# A nanobody interface on phenylalanyl-tRNA synthetase subunit alpha

The surface that this nanobody covers on the alpha subunit of a Bacteroidota phenylalanyl-tRNA synthetase is built mainly from strands, with a few loop residues alongside. It mixes aromatic and aliphatic side chains with polar and charged ones.

Target sequence: MKKDINPSVIKDVAVAVVKEQNELAQDEWNVYLINLQDRDLEQVLVSSKGYLKLESGEETKTTLLRHGLGNVKAQSFVKIEPIMENLFGIHNEYWVSFFQDNELLDKKYIFLAETIKEENFTNIPLIKKKGILIK

Starting nanobody sequence: EVQLVESGGGVVQPGRSLRLSCAASGFLFDESDMSWVRQAPGKGLEWIGDILFDGGTFYNPSLKSLVTISRDDSTNTLYLQMNSLRAEDTAIYYCAKSEFPMFDEYDLWGKGTLVTVSS

The two are predicted to dock like this:
Amino acid sequence: MKKDINPSVIKDVAVAVVKEQNELAQDEWNVYLINLQDRDLEQVLVSSKGYLKLESGEETKTTLLRHGLGNVKAQSFVKIEPIMENLFGIHNEYWVSFFQDNELLDKKYIFLAETIKEENFTNIPLIKKKGILIK
Amino acid sequence: EVQLVESGGGVVQPGRSLRLSCAASGFLFDESDMSWVRQAPGKGLEWIGDILFDGGTFYNPSLKSLVTISRDDSTNTLYLQMNSLRAEDTAIYYCAKSEFPMFDEYDLWGKGTLVTVSS
Repeated sequence: MKKDINPSVIKDVAVAVVKEQNELAQDEWNVYLINLQDRDLEQVLVSSKGYLKLESGEETKTTLLRHGLGNVKAQSFVKIEPIMENLFGIHNEYWVSFFQDNELLDKKYIFLAETIKEENFTNIPLIKKKGILIK
Repeated sequence: EVQLVESGGGVVQPGRSLRLSCAASGFLFDESDMSWVRQAPGKGLEWIGDILFDGGTFYNPSLKSLVTISRDDSTNTLYLQMNSLRAEDTAIYYCAKSEFPMFDEYDLWGKGTLVTVSS
């Protein structure tokens, strides 16, 4: 049984929340995994959850969602899931793991509560849209 | 009662194939991620692979070409297919309910089934 995860050695892999429009010209928000490496990521798993603990001790937690993305090609992006605006008030964590050189690597990408806002938008690599990027 | 029961172990000749089964009861199998883990004599635990609730699979890279994990949610059964068995595959094989796939975190273990690969 492995008790330790290889601490944050992942480089050039990002997670982004992107504002888009659906076919009815309505706003929708999608979360993407972005592989900025020149090599494929193998056996990619993304787990997502939302949480917030208030000073009062009151807690909010969402169900943990799991996404097997298979292999993610070099210099590409894959949609993880849509994200609803009612979750922007809590922390949204994306735990990404994959194999590289037969070694399991992982990193947590956390969109802090109240930070998914247009005032914080930047250009998102490869997707050519604006959003919130965590590298 | 919540439990996992492995079966299908035994003595097998090198080069042959073997399929192990794991019967699950007492929990929502079709919502659970499941794992196979083995322990060779005198060795630590070695992760074989995981299967997510929706069928997505993840394998130890050193074993990827030799094993296949599958599930049958209608019978609450987890399977491990092993091909081209070698003496080094002799081990106790456990099924487990995974808490965090790929990170060796398990919240329920079976008792194991012994596989001996011997001429």

Numbering runs sequentially along each chain and follows no antibody scheme. The target's strands contribute V44, L45, R66, G68, L69, G70, W95, S97, F98, F99, L104 and D106, and its loops add M1, K2, Q43 and N102. All structures and outcomes described here are computed predictions, plausible but unverified by measurement. Each variant is made from, and compared with, the incumbent, meaning the best design so far.

## M to P at position 102

In the starting binder, M102 of CDR3 lies against the target's L45, F99 and L104. Mutating it to proline is predicted to hurt binding badly. The variant has no reliable placement on the target and is set aside. Proline probably cannot reach across this hydrophobic patch as methionine does, and it also constrains the backbone.

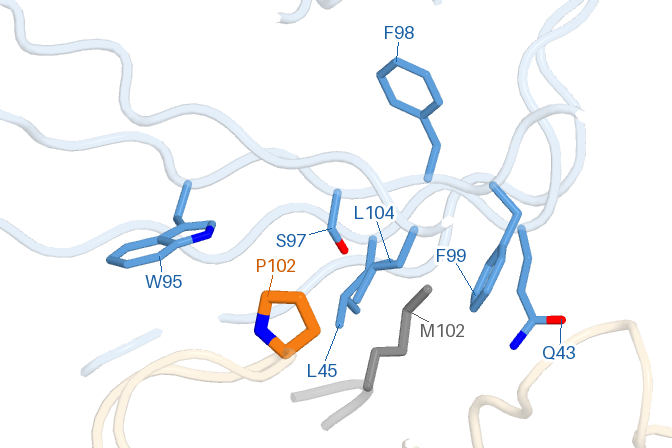
M to P at position 102, with the old side chain in gray, the new one in orange and target residues, including L45, F99 and L104, in blue. Dashes in these pictures mark polar contacts in a single prediction; only those that persist from model to model count as bonds in the text.

## D to Y at position 33, F to L at position 53 and F to Y at position 58

The binder's D33, in CDR1, forms a salt bridge with target R66. In CDR2, F53 rests on the same arginine, while F58 covers target Q43, V44 and L45. For these mutations together, predicted binding is much lower, and the incumbent stands. No dependable complex emerges. Losing the salt bridge is a plausible cause, but the three effects cannot be separated.

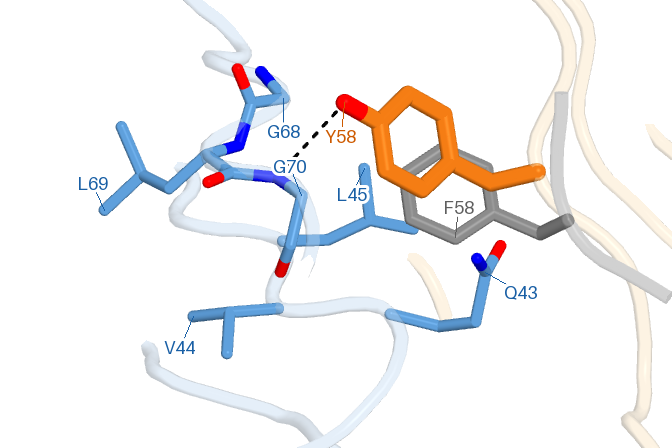
F to Y at position 58, shown with target residues including Q43, V44 and L45.

## F to L at position 58

Here the binder's F58 ring, which lies over target Q43, V44 and L45, is replaced alone. In comparison to the incumbent, the leucine variant shows a loss of predicted affinity and is dropped. Its position on the target is uncertain. Since leucine is also hydrophobic, the ring's breadth or flatness may be what matters.

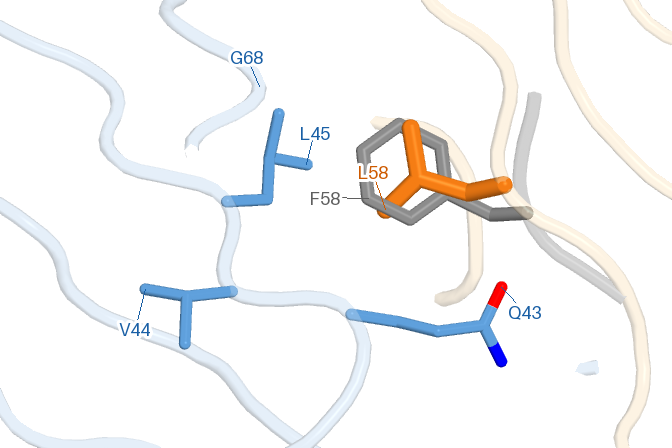
F to L at position 58, with target Q43, V44, L45 and G68.

## Y to Q at position 59

Y59, in the binder's CDR2, makes a backbone hydrogen bond to target Q43. If the binder takes on glutamine here, its engagement with the target will likely be about the same. The hydrogen bond persists, presumably because a main-chain interaction depends little on the side chain. With no clear gain, the incumbent keeps its tyrosine.

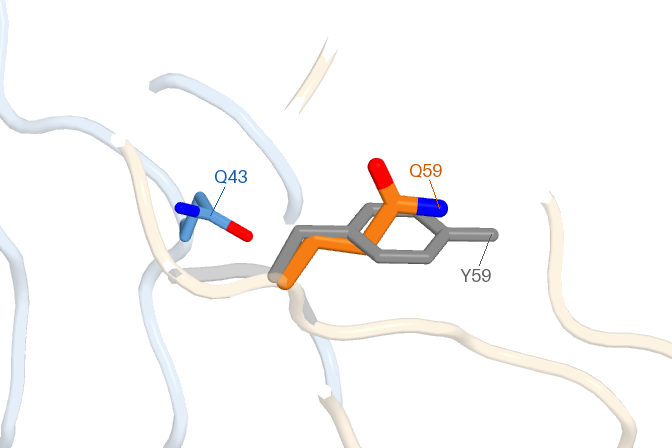
Y to Q at position 59, with target Q43.

## D to I at position 33

The binder's D33 both touches target R66 and pairs with its charge. Isoleucine in its place is predicted to hurt binding severely. The variant cannot be positioned with confidence and is discarded. A hydrocarbon side chain offers nothing to balance the arginine's charge, which probably explains the loss.

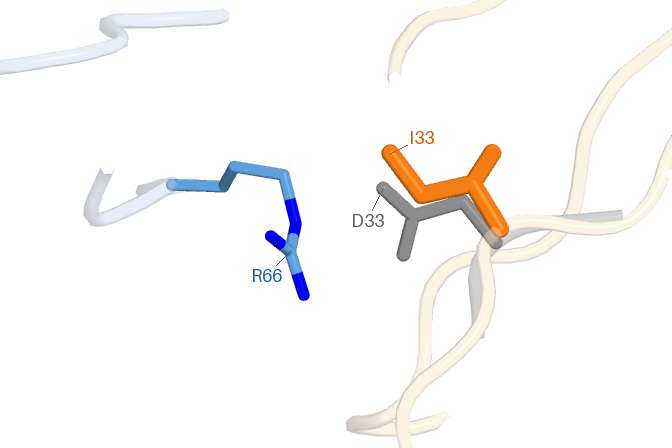
D to I at position 33, laid onto the earlier design's pose, with target R66.

## Y to F at position 106

Y106, in the binder's CDR3, has no persistent contact with the target, and phenylalanine removes only its hydroxyl. For this mutation, computed binding is far lower, so tyrosine stays. The binding geometry is unresolved, and the contacts do not explain the result.

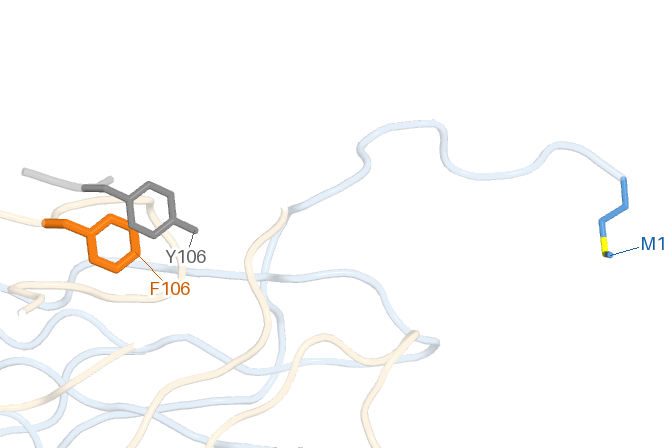
Y to F at position 106, with target M1.

## L to N at position 52

L52, in the binder's CDR2, only grazes target L45 and G68. Against the incumbent, the binder carrying asparagine shows a large loss of predicted affinity. It finds no well-defined placement and is not kept. Such light contact hardly accounts for the loss, so leucine may also provide hydrophobic support to neighbouring binder residues.

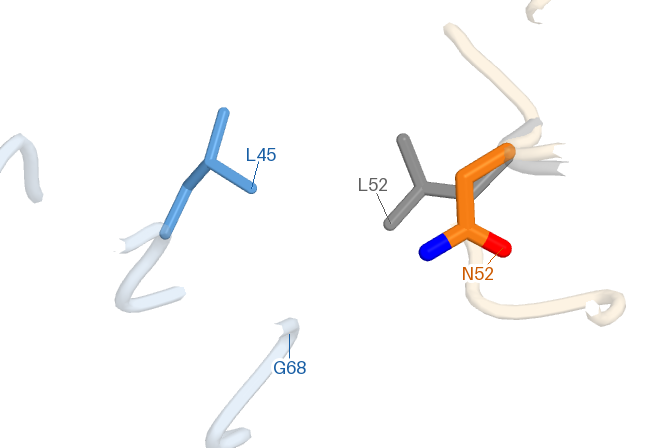
L to N at position 52, laid onto the earlier design's pose, with target L45 and G68.

## F to E at position 53, Y to S at position 59 and D to W at position 104

The binder's F53 leans on target R66, and Y59 makes its backbone hydrogen bond to target Q43. D104, in CDR3, meets target M1 and K2 and hydrogen-bonds to the latter's backbone. If the binder takes on all three mutations, its engagement will likely be greatly impaired. The modelled arrangement is unreliable, and the incumbent remains. Losing a ring at 53 or adding bulk at 104 could each contribute.

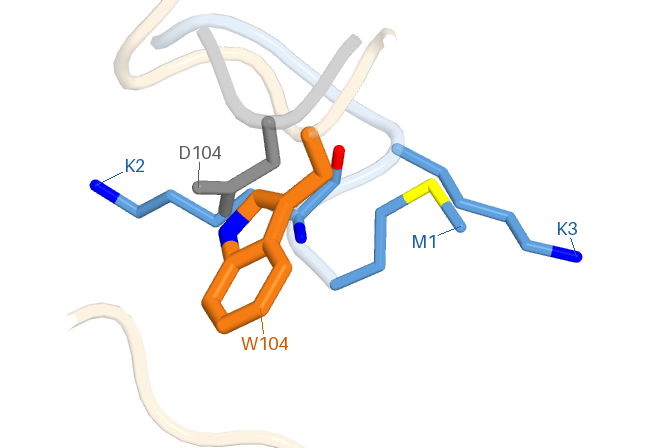
D to W at position 104, laid onto the earlier design's pose, with target M1, K2 and K3.

## Y to P at position 106

This variant puts proline in place of the binder's Y106, which makes no lasting target contact. The mutation is predicted to hurt binding and is not retained. Proline likewise has no steady partner on the target. Both replacements at this position may disturb the conformation of CDR3, though the contacts do not show why proline costs less than phenylalanine.

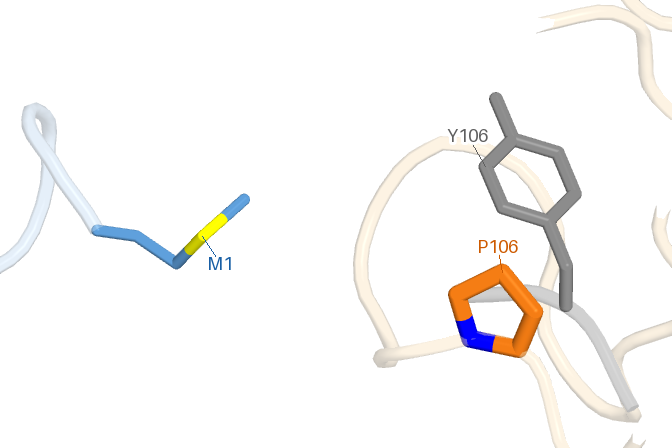
Y to P at position 106, with target M1.

## F to N at position 103

F103, in the binder's CDR3, sits against target W95, S97, L104 and D106. For the mutation to asparagine, predicted binding is higher, and this variant becomes the incumbent.

N103 only brushes target K2, W95 and D106. Elsewhere, however, binder E31 gains a backbone hydrogen bond to target R66, and binder F100 reaches target S47. The smaller, polar residue may let the loops settle more favorably, which suggests that a well-contacted side chain is not always the best one for the whole interface.

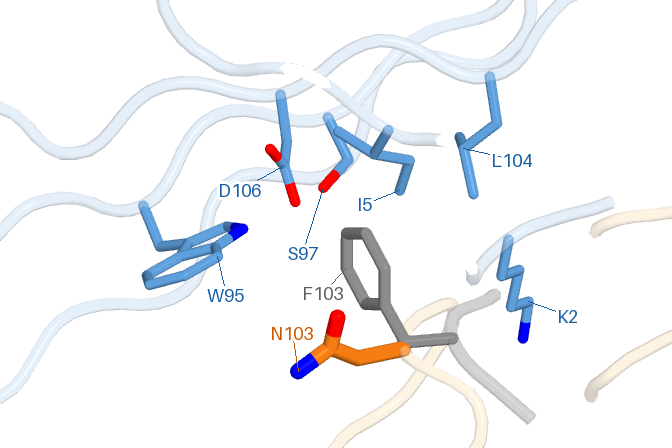
F to N at position 103, with target residues including K2, W95, S97, L104 and D106.

## E to Y at position 31

E31, in the binder's CDR1, now makes a backbone hydrogen bond to target R66. In comparison to the new incumbent, the tyrosine variant shows a steep loss of computed affinity and is set aside. No trustworthy complex results. A backbone bond alone does not explain this sensitivity, though the lost charge or added bulk might.

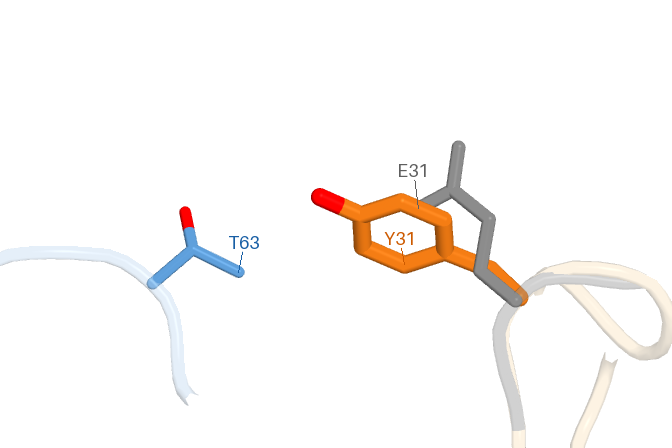
E to Y at position 31, laid onto the earlier design's pose, with target T63.

## L to F at position 52, F to H at position 100 and N to F at position 103

The binder's L52 skims target L45, R66 and G68, while F100 lies against target S47, L64 and W95. Binder N103 lightly meets target K2, W95 and D106. With these three mutations, engagement will likely be strongly impaired, so none is adopted. The variant's placement is uncertain. Restoring F103 reverses a favorable change and may contribute, but its share is not isolated.

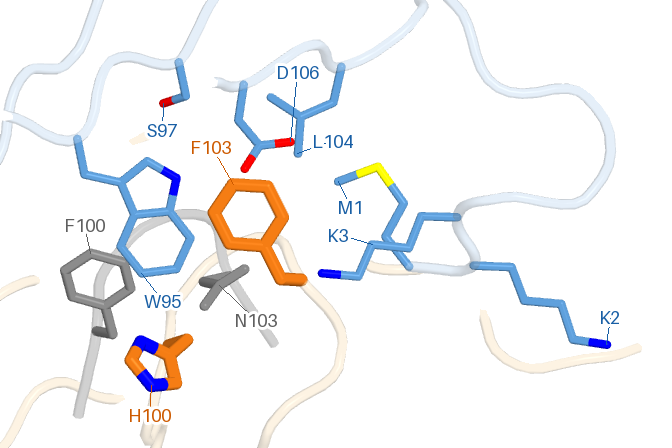
N to F at position 103 and F to H at position 100, with target residues including W95, S97, L104 and D106.

## D to Y at position 33

The incumbent's D33 still forms its salt bridge with target R66. Tyrosine, now introduced alone, is predicted to hurt binding greatly. The variant lacks a dependable orientation, and aspartate stays. That both an aliphatic and an aromatic replacement fare poorly suggests a need for the negative charge, the small size or both.

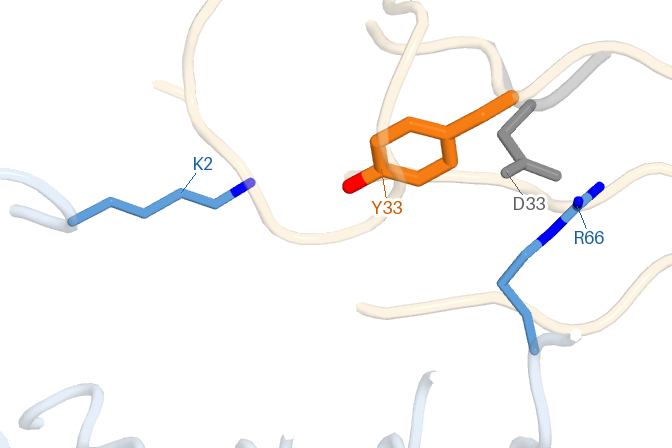
D to Y at position 33, laid onto the earlier design's pose, with target K2 and R66.

## F to Y at position 53, P to W at position 101 and D to P at position 104

The binder's F53 contacts target R66, P101 in CDR3 rests on target L45, and D104 has no stable target partner in this incumbent. For this combination, modelled binding is much lower, and the incumbent holds. New contacts cannot be assigned reliably. Removing one proline and introducing another could reshape CDR3, although no single mutation can be blamed.

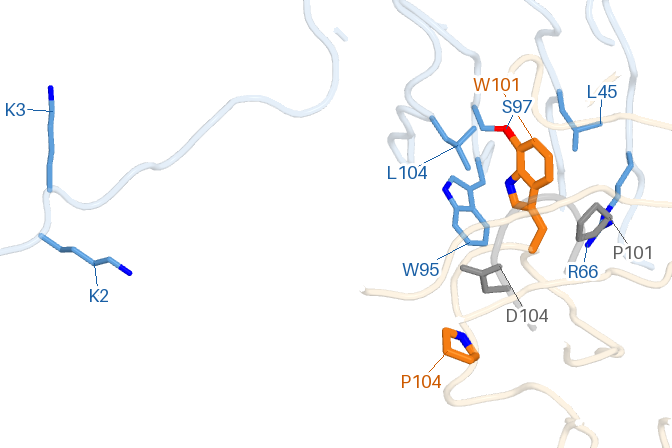
P to W at position 101 and D to P at position 104, with target residues including K2, L45, R66 and W95.

## M to R at position 102

The incumbent's M102 nestles against target L45 and F99. By comparison, the binder carrying arginine shows a large loss of predicted affinity. It has no convincing placement and is dropped. Arginine has length but carries a charge, whereas proline is nonpolar but short and rigid, so this patch seems to favor reach and hydrophobicity together.

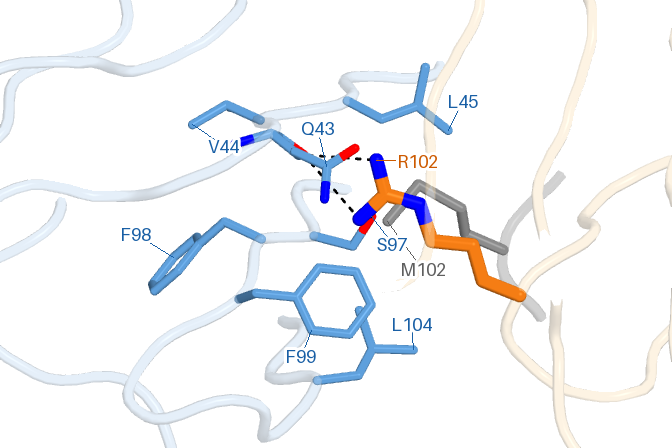
M to R at position 102, with target residues including L45, F99 and L104.

## T to I at position 57

T57, in the binder's CDR2, makes only glancing contact with target Q43. If the binder takes on isoleucine, its engagement will likely be severely impaired, so threonine is kept. The resulting complex is poorly defined. The contacts offer little explanation, though the threonine hydroxyl may help organize the loop.

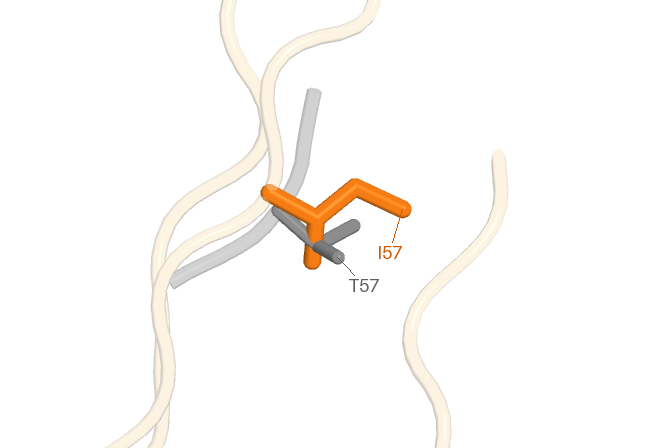
T to I at position 57, laid onto the earlier design's pose, with no target residue near enough to draw.

## F to Y at position 53, G to F at position 56 and F to H at position 100

The binder's F53 rests on target R66, G56 in CDR2 has no regular target contact, and F100 meets target S47, L64 and W95. Together, these mutations are predicted to help binding, and all three join N103 in a new incumbent.

Y53 only grazes target R66, F56 lies over target G68 and G70, and H100 retains contact with target W95. Binder F58 gains contact with target V44, and binder M102 with target S97. The backbone hydrogen bond to target R66 now comes from binder E99 instead of E31.

Glycines leave a strand's backbone exposed, which may offer a flat seat for the F56 ring. That mutation is never tested alone, however, and the other two appear earlier only in different, unfavorable combinations, so the credit belongs to the set.

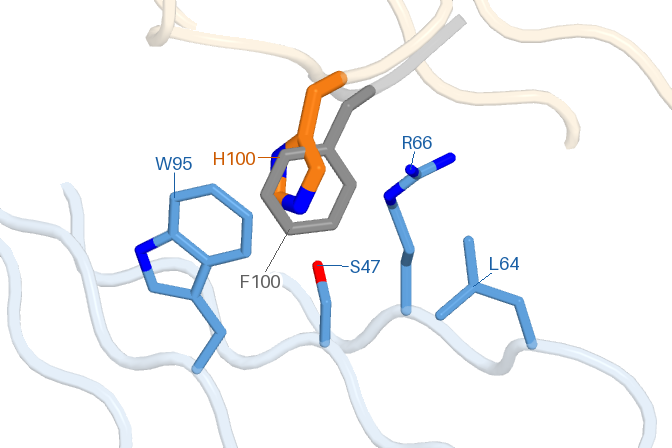
F to H at position 100, with target S47, L64, R66 and W95.

## L to M at position 52, F to Q at position 58 and N to F at position 103

In this incumbent, L52 contacts target R66, F58 covers target Q43, V44 and L45, and N103 sits against target W95. For these mutations together, predicted binding is far lower, and the variant is not adopted.

The binder shifts on the target. M52 just brushes target L45, while F103 keeps the contact with target W95. Q58 touches target L45 and hydrogen-bonds to target K2 and the backbone of target Q43. The binder's D33, L45 and W47 gain contact with target R66, M1 and K2, respectively. However, binder E99 loses its bond to target R66, and binder M102 leaves target F99 and L104. The new interactions apparently fail to compensate, though the responsible mutation is not isolated.

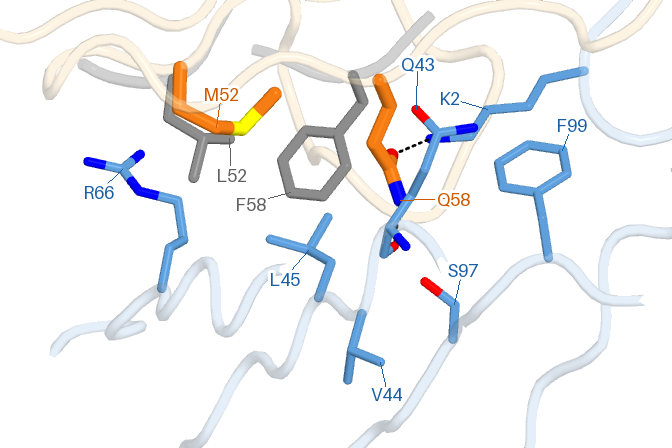
F to Q at position 58 and L to M at position 52, with target residues including K2, Q43, V44, L45 and R66.

## The resulting design and what the target favors

The best design overall has this sequence: EVQLVESGGGVVQPGRSLRLSCAASGFLFDESDMSWVRQAPGKGLEWIGDILYDGFTFYNPSLKSLVTISRDDSTNTLYLQMNSLRAEDTAIYYCAKSEHPMNDEYDLWGKGTLVTVSS

It carries F to Y at position 53, G to F at position 56, F to H at position 100 and F to N at position 103. Its predicted binding is far better than that of the starting design, and its interface is modelled with confidence.

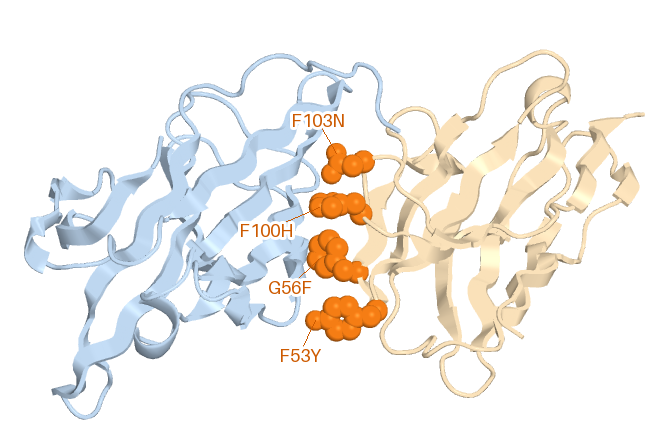
The whole final complex, with the target in pale blue, the binder in pale orange and the side chains that differ from the start as orange spheres.

The predictions favor a binder that pairs target R66 with a small acidic side chain at position 33. Binder L52, P101 and a backbone hydrogen bond from E99 complete that arginine's surroundings. They also favor phenylalanine at 58, over target Q43, V44 and L45, and a flexible hydrophobic residue at 102, reaching target L45, F99 and L104. The binder's framework residues W47 and P61 add contact with target F99, although neither is varied.

Near target W95, asparagine is preferred to phenylalanine at binder position 103. A ring at 56 over the target's glycines is favored as part of a set with Y53 and H100, while position 59, which acts through a backbone bond, tolerates glutamine.

The predictions argue against bulky neutral residues at binder position 33, proline or arginine at 102, and removing the ring at 58. They also counsel keeping the binder's E31, L52, T57 and Y106, where single mutations are costly even though the side chains replaced make little or no direct contact with the target.